The target is the xanthine dehydrogenase accessory protein XdhC from Gammaproteobacteria, possibly a single domain of it.

Target sequence: MNWLNTLNRLNNEGTAAILITVVANRGSTPRDAGTKMIVTAEDTYETIGGGHLEHKAIKQARQRLAAHCSSVQLESFALGASLGQCCGGTIQLLFEPINPPALHIALFGAGHVAKALVPLLGNLPCQVTWIDNRAEQFPAVLPPNVTHCVSEEPVDEVPDLPAFSYCLVMTHNHQLDLALIEALLKRD

Starting minibinder: SEKKLFTILMEAIAEVLKEFSTTEEGKEQLKEFEELIEKYPKKNKQIIIIFSGDGTVIFNIRLPDDD

Predicted starting complex, target first:
């Protein structure tokens, strides 16, 4: 299995990658469930059948790599005539990150300090969740590794943060800052 | 390693905060945060970096070991 040898090598090198697995199909599909390929920023290894499906999958995998995504994602794709397949089969692809960045940053507050910081965080190998209760505070364009969260009660977001997050608390409200810190300290 | 990534993060934060300074209000807020931290003493690897309302850096609770 060339994908297993490749995965072991990439893991030993610490190279970030996405492992793509065909999980389920319905109707006529180009490859059986269990078929795998590996996508890095520069290369691909193995195949899930080629064609437009594979191009879409590689593009999506590279978007996830650029965002430093650490979550597993299941996506469904409809197969059409443009993929050289007869009929309207479907295929489910599992996108599994390999060697994702360990650093997750939760940024509370979208004031001018945070707005100056976020472009710099966009250049780091990390994921950022940016939380404020004011939707209008967020810039229209965010770095690929930054996800914004409009939360009317930012304290309620604390339980859902990934374990071992780096938490930056810089809201416009001192009492909110204290509440956030207390919630963070009470959490595992 | 996590220690290298933390250093890079702190450098990025410091670059943004060059123009900010510690105030008497920031020092008082730090005391409140320190009291809160002592109230919940537990061993964890969570790092919390706190800024006062004037942008003063008020420090993290734990650093990951470089083991």
């Amino acid at each position: 299995m060339n994908w297993l040898n490749t995965l072991n090598r990439l893991n030993n090198e610490g190279t970030a990658a996405i492992l793509i697995t065909v999980v389920a199909n319905r109707g006529s599909t180009p490859r059986d469930a269990g078929t795998k390929m590996i996508v890095t920023a520069e290369d691909t290894y193995e195949t899930i059948g080629g064609g437009h499906l594979e191009h879409k999958a590689i593009k999506q995998a590279r978007q996830r790599l650029a965002a430093h995504c650490s979550s597993v994602q299941l996506e469904s794709f409809a197969l059409g005539a443009s993929l050289g397949q007869c009929c309207g089969g479907t295929i489910q692809l599992l996108f599994e990150p390999i060697n994702p960045p360990a650093l997750h940053i939760a940024l509370f507050g979208a004031g001018h300090v945070a707005k100056a910081l976020v472009p710099l965080l966009g250049n780091l190998p990390c994921q950022v969740t940016w939380i404020d209760n004011r939707a209008e505070q967020f810039p229209a364009v965010l770095p690929p590794n930054v996800t914004h969260c409009v939360s009317e009660e930012p304290v309620d977001e604390v339980p859902d943060l990934p374990a071992f997050s780096y938490c930056l608390v810089m809201t416009h409200n001192h009492q909110l800052d204290l509440a956030l810190i207390e919630a963070l300290l009470k959490r595992d | 390693s996590e220690k290298k990534l933390f250093t890079i993060l702190m450098e990025a934060i410091a670059e943004v905060l060059k123009e900010f300074s510690t105030t008497e209000e920031g020092k008082e807020q730090l005391k409140e945060f320190e009291e809160l931290i002592e109230k919940y003493p537990k061993k964890n690897k969570q790092i919390i970096i706190i800024f006062s309302g004037d942008g003063t850096v008020i420090f993290n609770i734990r650093l990951p070991d470089d083991d």

All structures and binding effects here are model predictions, untested at the bench.

## Round 1: Positions 29 and 40

Problem: What happens when the binder takes Gln29→Met in its second helix and Tyr40→Trp in the following loop?

Solution: The variant is predicted to bind more weakly, so the starting design remains the parent. Gln29 rests against target His174, while Tyr40 hydrogen-bonds to target Glu182 and touches Leu185 and Lys186. Tryptophan is bulkier and lacks the hydroxyl, but without a reliable pose for the variant, neither substitution can be blamed.

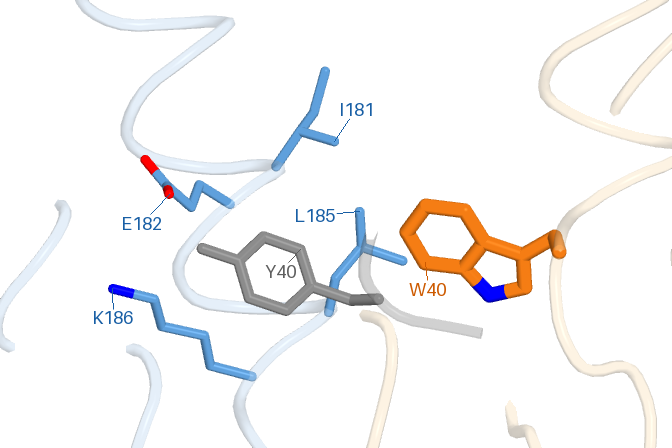
Tyr40→Trp, overlaid on the parent's pose near target Glu182, Leu185 and Lys186, with the old side chain gray, the new orange and target residues blue. Only one of the repeated predictions is pictured each time, with dashes for its possible hydrogen bonds; the text follows the consensus of the predictions, so the two can differ.

## Round 2: Positions 9, 32 and 39

Problem: How do the helix substitutions Leu9→Lys, Glu32→Lys and Lys39→Glu fare?

Solution: Weaker binding is predicted, and the parent stays. Leu9 packs against target Ile105 and Tyr166, Glu32 hydrogen-bonds to target His174, and Lys39 forms a salt bridge with target Glu182. The variant finds no dependable pose. A charge in a greasy patch, or two acids facing each other, could be responsible.

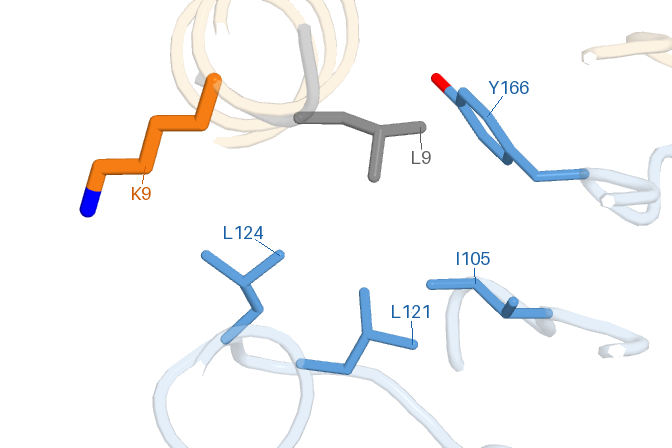
Leu9→Lys beside target Ile105, Leu121, Leu124 and Tyr166.

## Round 3: Positions 21 and 60

Problem: What comes of Ser21→Lys in a loop and Asn60→Val in the second strand?

Solution: This pair is predicted to bind more tightly and becomes the parent. Position 21 makes no lasting target contact either way. Neither does Asn60, but Val60 packs against target Leu168, and binder Lys45 gains hydrogen bonds to the backbone of target Leu185 and Arg187.

The second strand now pairs with target Cys167 and Val169, a job previously done by the first. Valine's liking for strands and hydrophobic neighbors may help, though it is not tested alone.

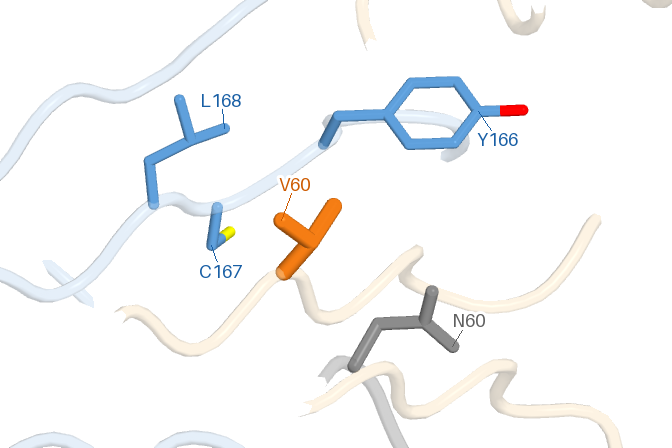
Asn60→Val near target Tyr166, Cys167 and Leu168, with the old binder overlaid on the new pose.

## Round 4: Positions 33 and 61

Problem: Do Phe33→Asn in the second helix and Ile61→Val in the second strand matter?

Solution: Predicted binding hardly changes, so the parent stays. Phe33 touches target His174, Asp177, Leu178 and Ile181, whereas asparagine reaches only Ile181. Val61 loses target Ile181 but keeps Leu184 and the backbone bond to Cys167. The aromatic ring appears dispensable.

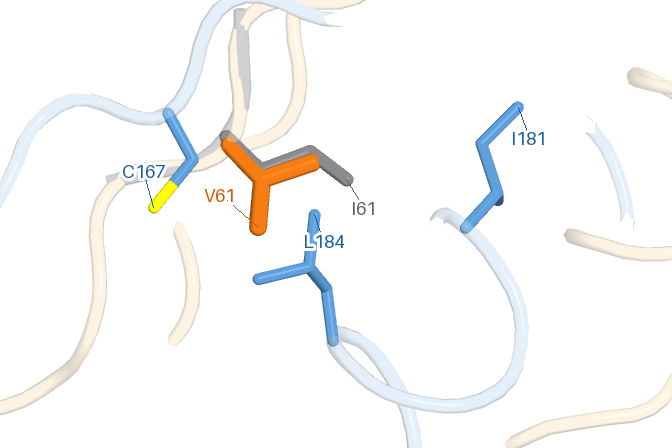
Ile61→Val near target Cys167, Ile181 and Leu184.

## Round 5: Positions 6 and 58

Problem: What about Phe6→His in the first helix with Ile58→Asp in the second strand?

Solution: The variant is expected to bind about as well as the parent, which is kept. His6 preserves the packing on target Tyr166 and adds a hydrogen bond to it, while binder Glu2 loses one. Asp58, like isoleucine, touches target Met170.

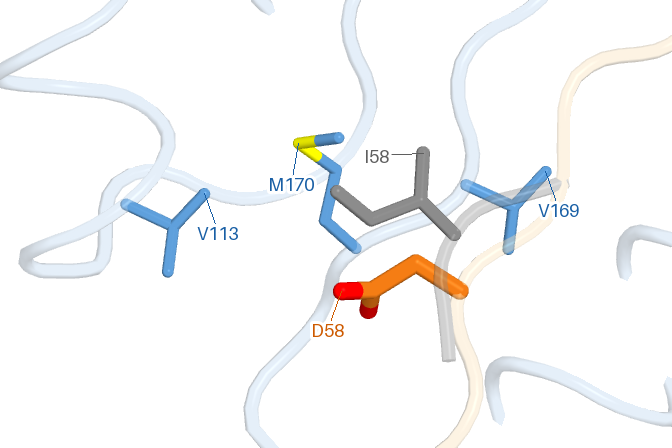
Ile58→Asp near target Val113, Val169 and Met170.

## Round 6: Positions 6 and 33

Problem: How does the binder respond to Phe6→Gly and Phe33→Leu?

Solution: Predicted binding is about level, leaving the parent in place. Gly6 only grazes target Tyr166, which also loses hydrogen bonds from binder Glu2 and Arg62. Leu33 retains just target Ile181. Evidently neither phenylalanine is essential in this model.

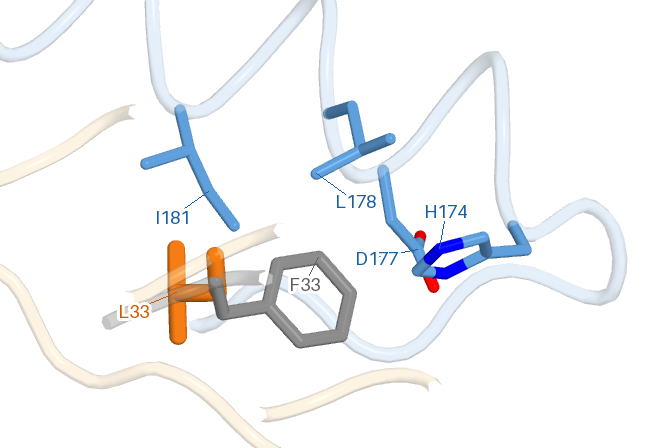
Phe33→Leu near target His174, Asp177, Leu178 and Ile181.

## Round 7: Positions 2 and 9

Problem: What follows from Glu2→Arg and Leu9→Phe, both in the first helix?

Solution: The pair is predicted to bind more weakly and is dropped. No trustworthy pose emerges. Glu2's hydrogen bond to target Tyr166 has already been lost without apparent cost, so suspicion falls on Phe9, whose ring may fit poorly where leucine meets target Ile105 and Tyr166.

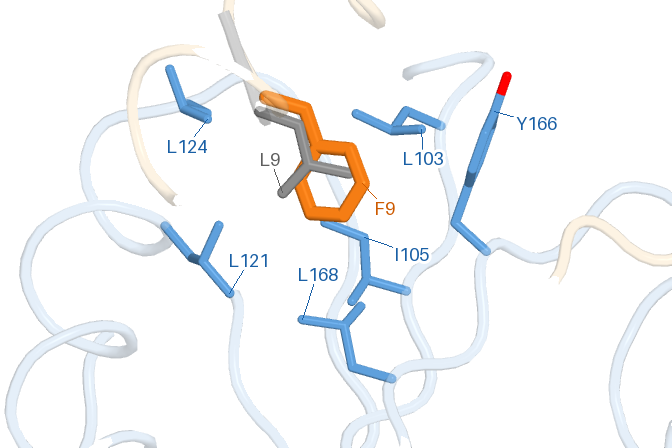
Leu9→Phe among target Ile105, Leu121, Leu124 and Tyr166.

## Round 8: Positions 33, 59 and 63

Problem: Where do Phe33→Tyr, Phe59→Tyr in the second strand and Leu63→Glu just beyond it lead?

Solution: Little change in binding is predicted, and the parent stands. Tyr33 merely brushes target Leu178, while Tyr59 keeps phenylalanine's contacts with target Val169 and Ile181. Glu63 trades leucine's packing and its backbone bond to target Ser165 for a salt bridge with Arg187. Binder Lys39 also gains a bridge to target Glu182, so gains may offset losses.

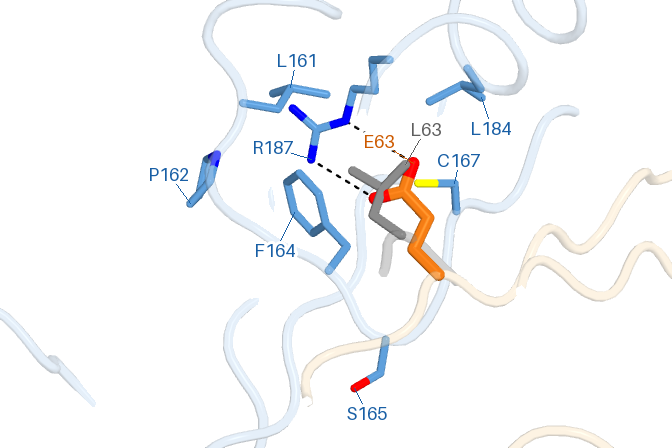
Leu63→Glu near target Leu161, Ser165, Cys167 and Arg187.

## Round 9: Positions 5 and 40

Problem: What is the effect of Leu5→Glu in the first helix with Tyr40→Gln?

Solution: Computed binding stays much the same, as does the parent. Glu5 keeps target Leu103 but loses Pro125. Gln40 holds only target Leu185, giving up the hydrogen bond to Glu182. Losing that bond therefore seems an unlikely sole explanation for round 1.

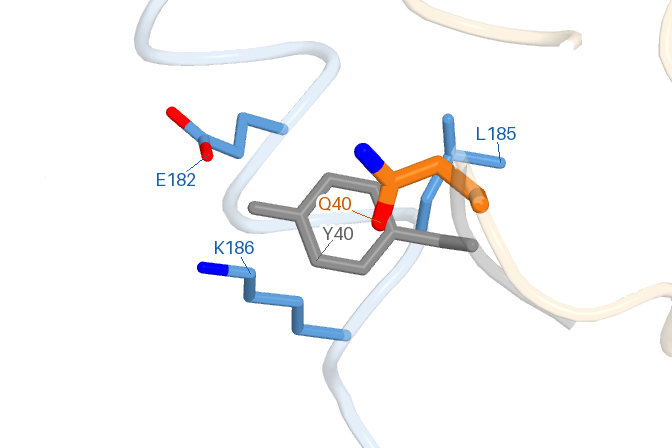
Tyr40→Gln beside target Glu182, Leu185 and Lys186.

## Round 10: Positions 58 and 63

Problem: Does shortening two side chains, Ile58→Val and Leu63→Val, make a difference?

Solution: The model predicts essentially none for binding, so the parent continues. Val58 still touches target Met170, now joined by binder Thr56. Val63 keeps the backbone bond to target Ser165 but sheds leucine's packing, which again appears optional.

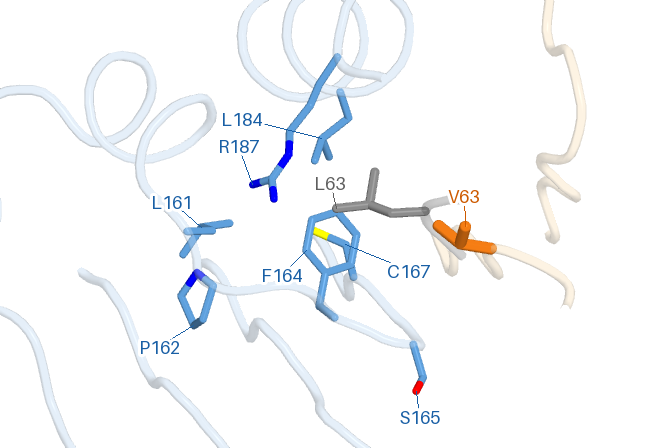
Leu63→Val near target Leu161, Ser165, Cys167 and Arg187.

## Round 11: Positions 12 and 54

Problem: How do Ala12→Phe in the first helix and Asp54→Val in a loop compare with the parent?

Solution: They are predicted to bind similarly and are not retained. Ala12 touches target Leu120, and phenylalanine reaches Leu124 too. Position 54 stays clear of the target. The second strand gains packing, but binder Glu2 and Leu9 lose target Tyr166, so the gains may be canceled out.

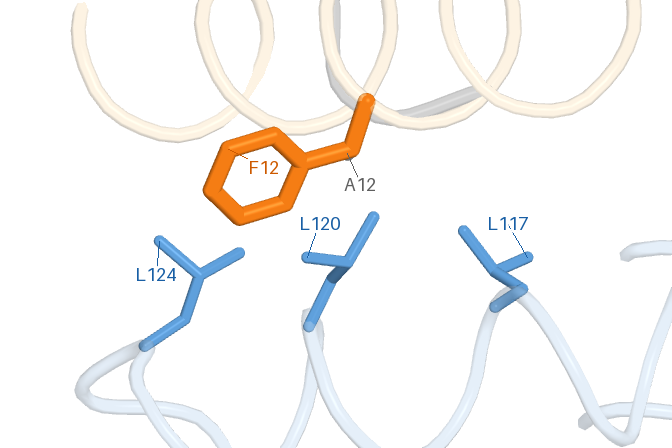
Ala12→Phe beside target Leu117, Leu120 and Leu124.

## Round 12: Positions 5 and 62

Problem: What happens with Leu5→Ala and, in the second strand, Arg62→His?

Solution: This variant is predicted to bind more weakly, and the parent stays. Leu5 normally touches target Leu103 and Pro125, while Arg62 lies against target Phe164 and hydrogen-bonds to Tyr166. Shortening both might loosen the interface, but the variant's pose is too uncertain to tell.

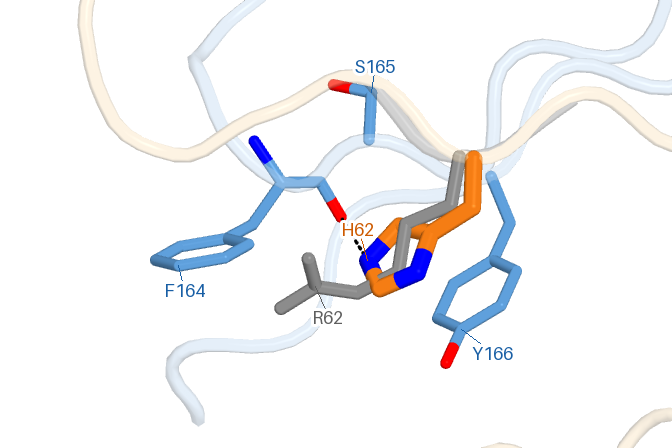
Arg62→His near target Phe164, Ser165 and Tyr166.

## Round 13: Positions 3 and 59

Problem: What do Lys3→Ala in the first helix and Phe59→Val bring?

Solution: Tighter binding is predicted, making this the new parent. Position 3 has no stable target contact before or after. Val59 keeps the backbone bond to target Val169 and the packing on Ile181, but loses the packing on Val169. Binder Ile61 gains target Leu185. A compact valine may let the strand settle better, though the contacts alone do not explain the gain.

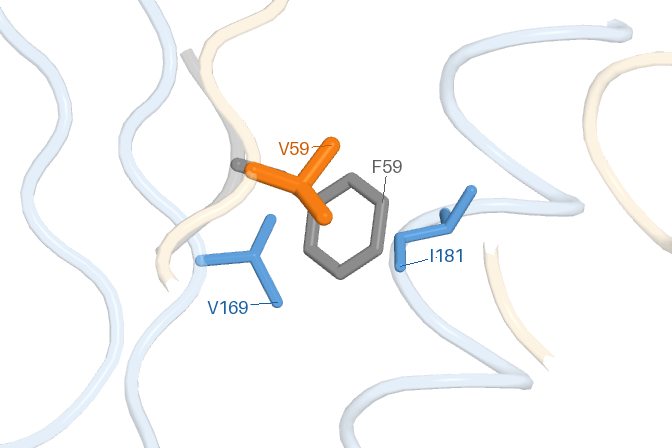
Phe59→Val beside target Val169 and Ile181.

## Round 14: Positions 60 and 62

Problem: What if Val60→Asn restores the original residue, alongside Arg62→Lys?

Solution: The result is predicted to bind more weakly, so the parent is kept. Asn60 lets go of target Leu168, and Lys62 loses arginine's hold on target Phe164 and Tyr166. Binder Leu9 also loses target Leu168. This agrees with round 3 in suggesting that valine suits position 60, although Lys62 may share the blame.

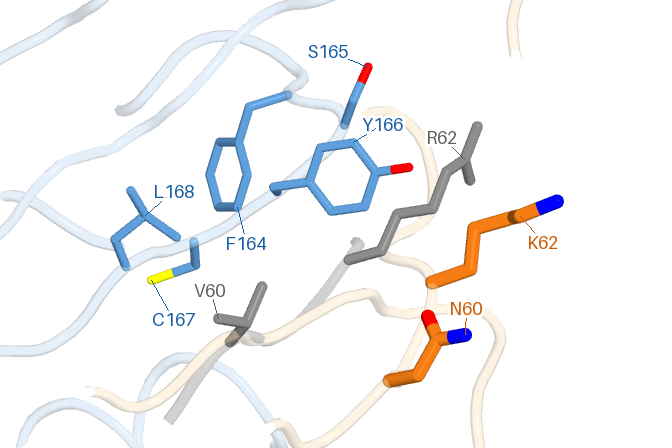
Val60→Asn and Arg62→Lys along target Phe164 to Leu168.

## Round 15: Positions 33, 62 and 66

Problem: How do Phe33→Lys, Arg62→Glu and, near the C-terminus, Asp66→Ser play out?

Solution: The trio is predicted to bind far more tightly and becomes the parent. Lys33 preserves phenylalanine's packing on target His174, Asp177, Leu178 and Ile181, and adds a salt bridge to Asp177. Glu62 gives up target Tyr166 but hydrogen-bonds to the backbone of Phe164 and forms a salt bridge with Arg187. Ser66 loses a faint contact with target Ala163.

The second strand also shifts by one residue, so binder Ile58 and Val60 now pair with target Val169 and Cys167. Complementary charges plausibly drive the gain, but no substitution is isolated.

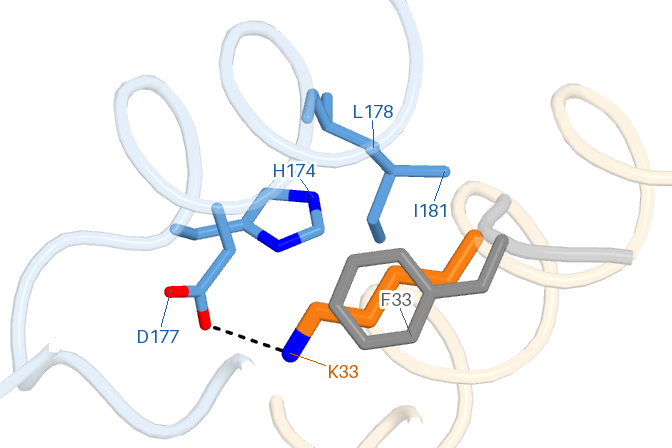
Phe33→Lys among target His174, Asp177, Leu178 and Ile181.

## Round 16: Positions 29 and 61

Problem: What do Gln29→Glu and Ile61→Val do to this parent?

Solution: Together they are predicted to bind more weakly and are discarded. Glu29 still touches target His174. Ile61 now packs on target Tyr166, which valine scarcely reaches, and binder Glu62 loses its packing on target Arg187. Valine was tolerated in round 4, so either its new surroundings or Glu29 may matter.

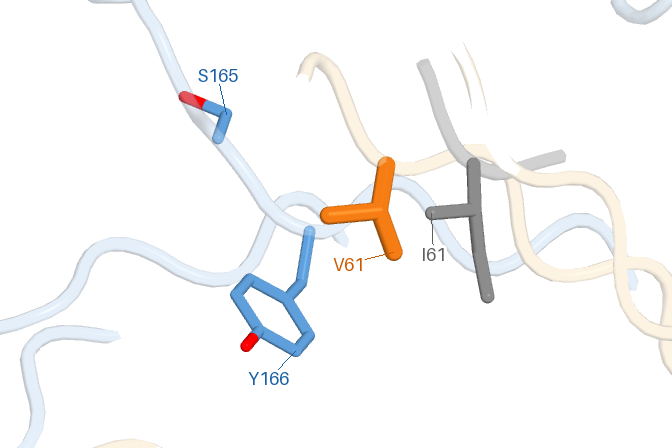
Ile61→Val near target Ser165 and Tyr166.

## Round 17: Positions 13 and 29

Problem: And if Gln29→Glu comes with Ile13→Leu in the first helix?

Solution: The prediction is weaker binding, and the parent stays. Leu13 keeps target Leu117 and Leu168, and Glu29 keeps target His174, so the contacts offer no explanation. Glu29 is common to this round and the previous one, hinting that its charge is unwelcome.

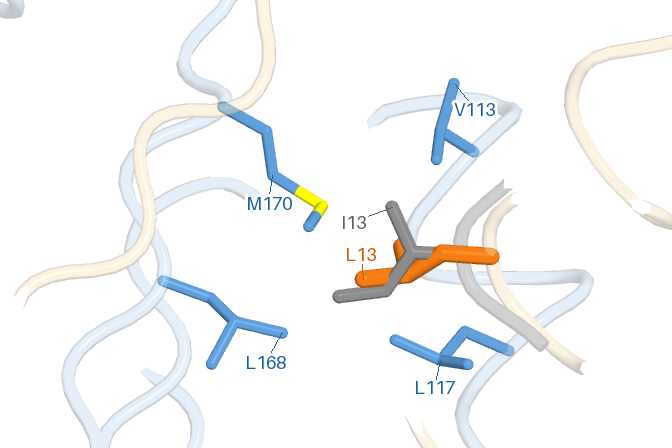
Ile13→Leu among target Val113, Leu117, Leu168 and Met170.

## Round 18: Positions 29 and 37

Problem: What results from Gln29→Ser and Ile37→Leu, both in the second helix?

Solution: The variant is predicted to bind far more weakly and is not kept. Ser29 hydrogen-bonds to target His174, where glutamine packs. Leu37 rests on target Leu185, which isoleucine only skims. These seemingly helpful contacts leave the large loss unexplained.

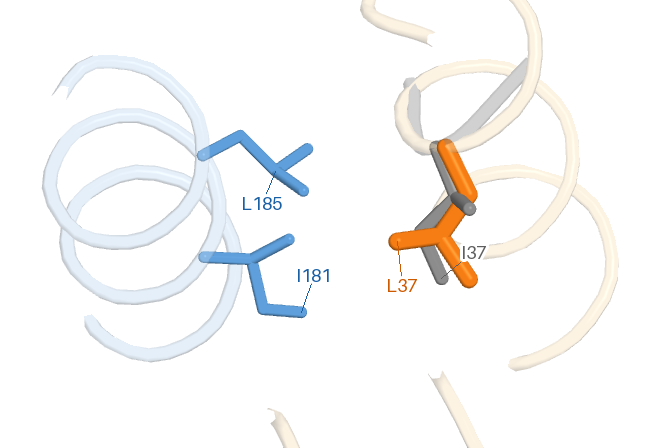
Ile37→Leu beside target Ile181 and Leu185.

## What the predictions favor

The best design comes from round 15 and is predicted to bind far more tightly than the start. It carries Lys3→Ala, Ser21→Lys, Phe33→Lys, Phe59→Val, Asn60→Val, Arg62→Glu and Asp66→Ser.

Final minibinder: SEAKLFTILMEAIAEVLKEFKTTEEGKEQLKEKEELIEKYPKKNKQIIIIFSGDGTVIVVIELPDSD

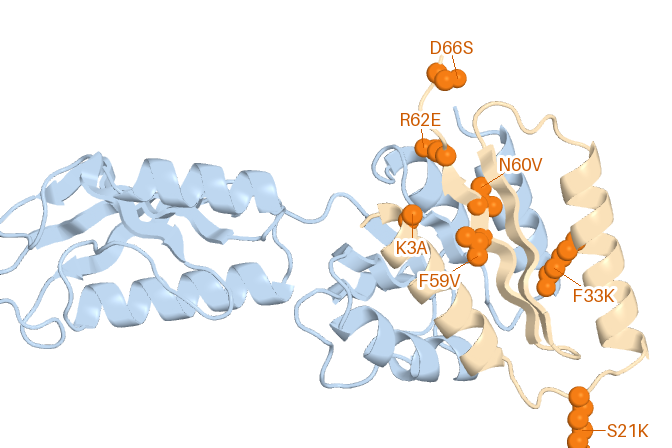
The final complex, with the target pale blue, the binder pale orange and side chains differing from the start as orange spheres.

The predictions favor a binder strand paired with target Cys167 and Val169, with branched hydrophobic residues at binder positions 57 to 61 covering target Tyr166, Leu168, Met170, Ile181 and Leu184. On the first helix, aliphatic Leu9, Ile13 and Val16 meet target Ile105, Leu117 and Val113. Around this core, the models favor Lys33 opposite target Asp177, Glu62 opposite target Arg187, and Gln29 against target His174.

Binder positions 6 and 63 appear tolerant in the earlier parent where they are varied. Treat lysine or phenylalanine at 9, asparagine at 60 and any replacement of Gln29 with caution: each accompanies weaker predicted binding, though always alongside other substitutions.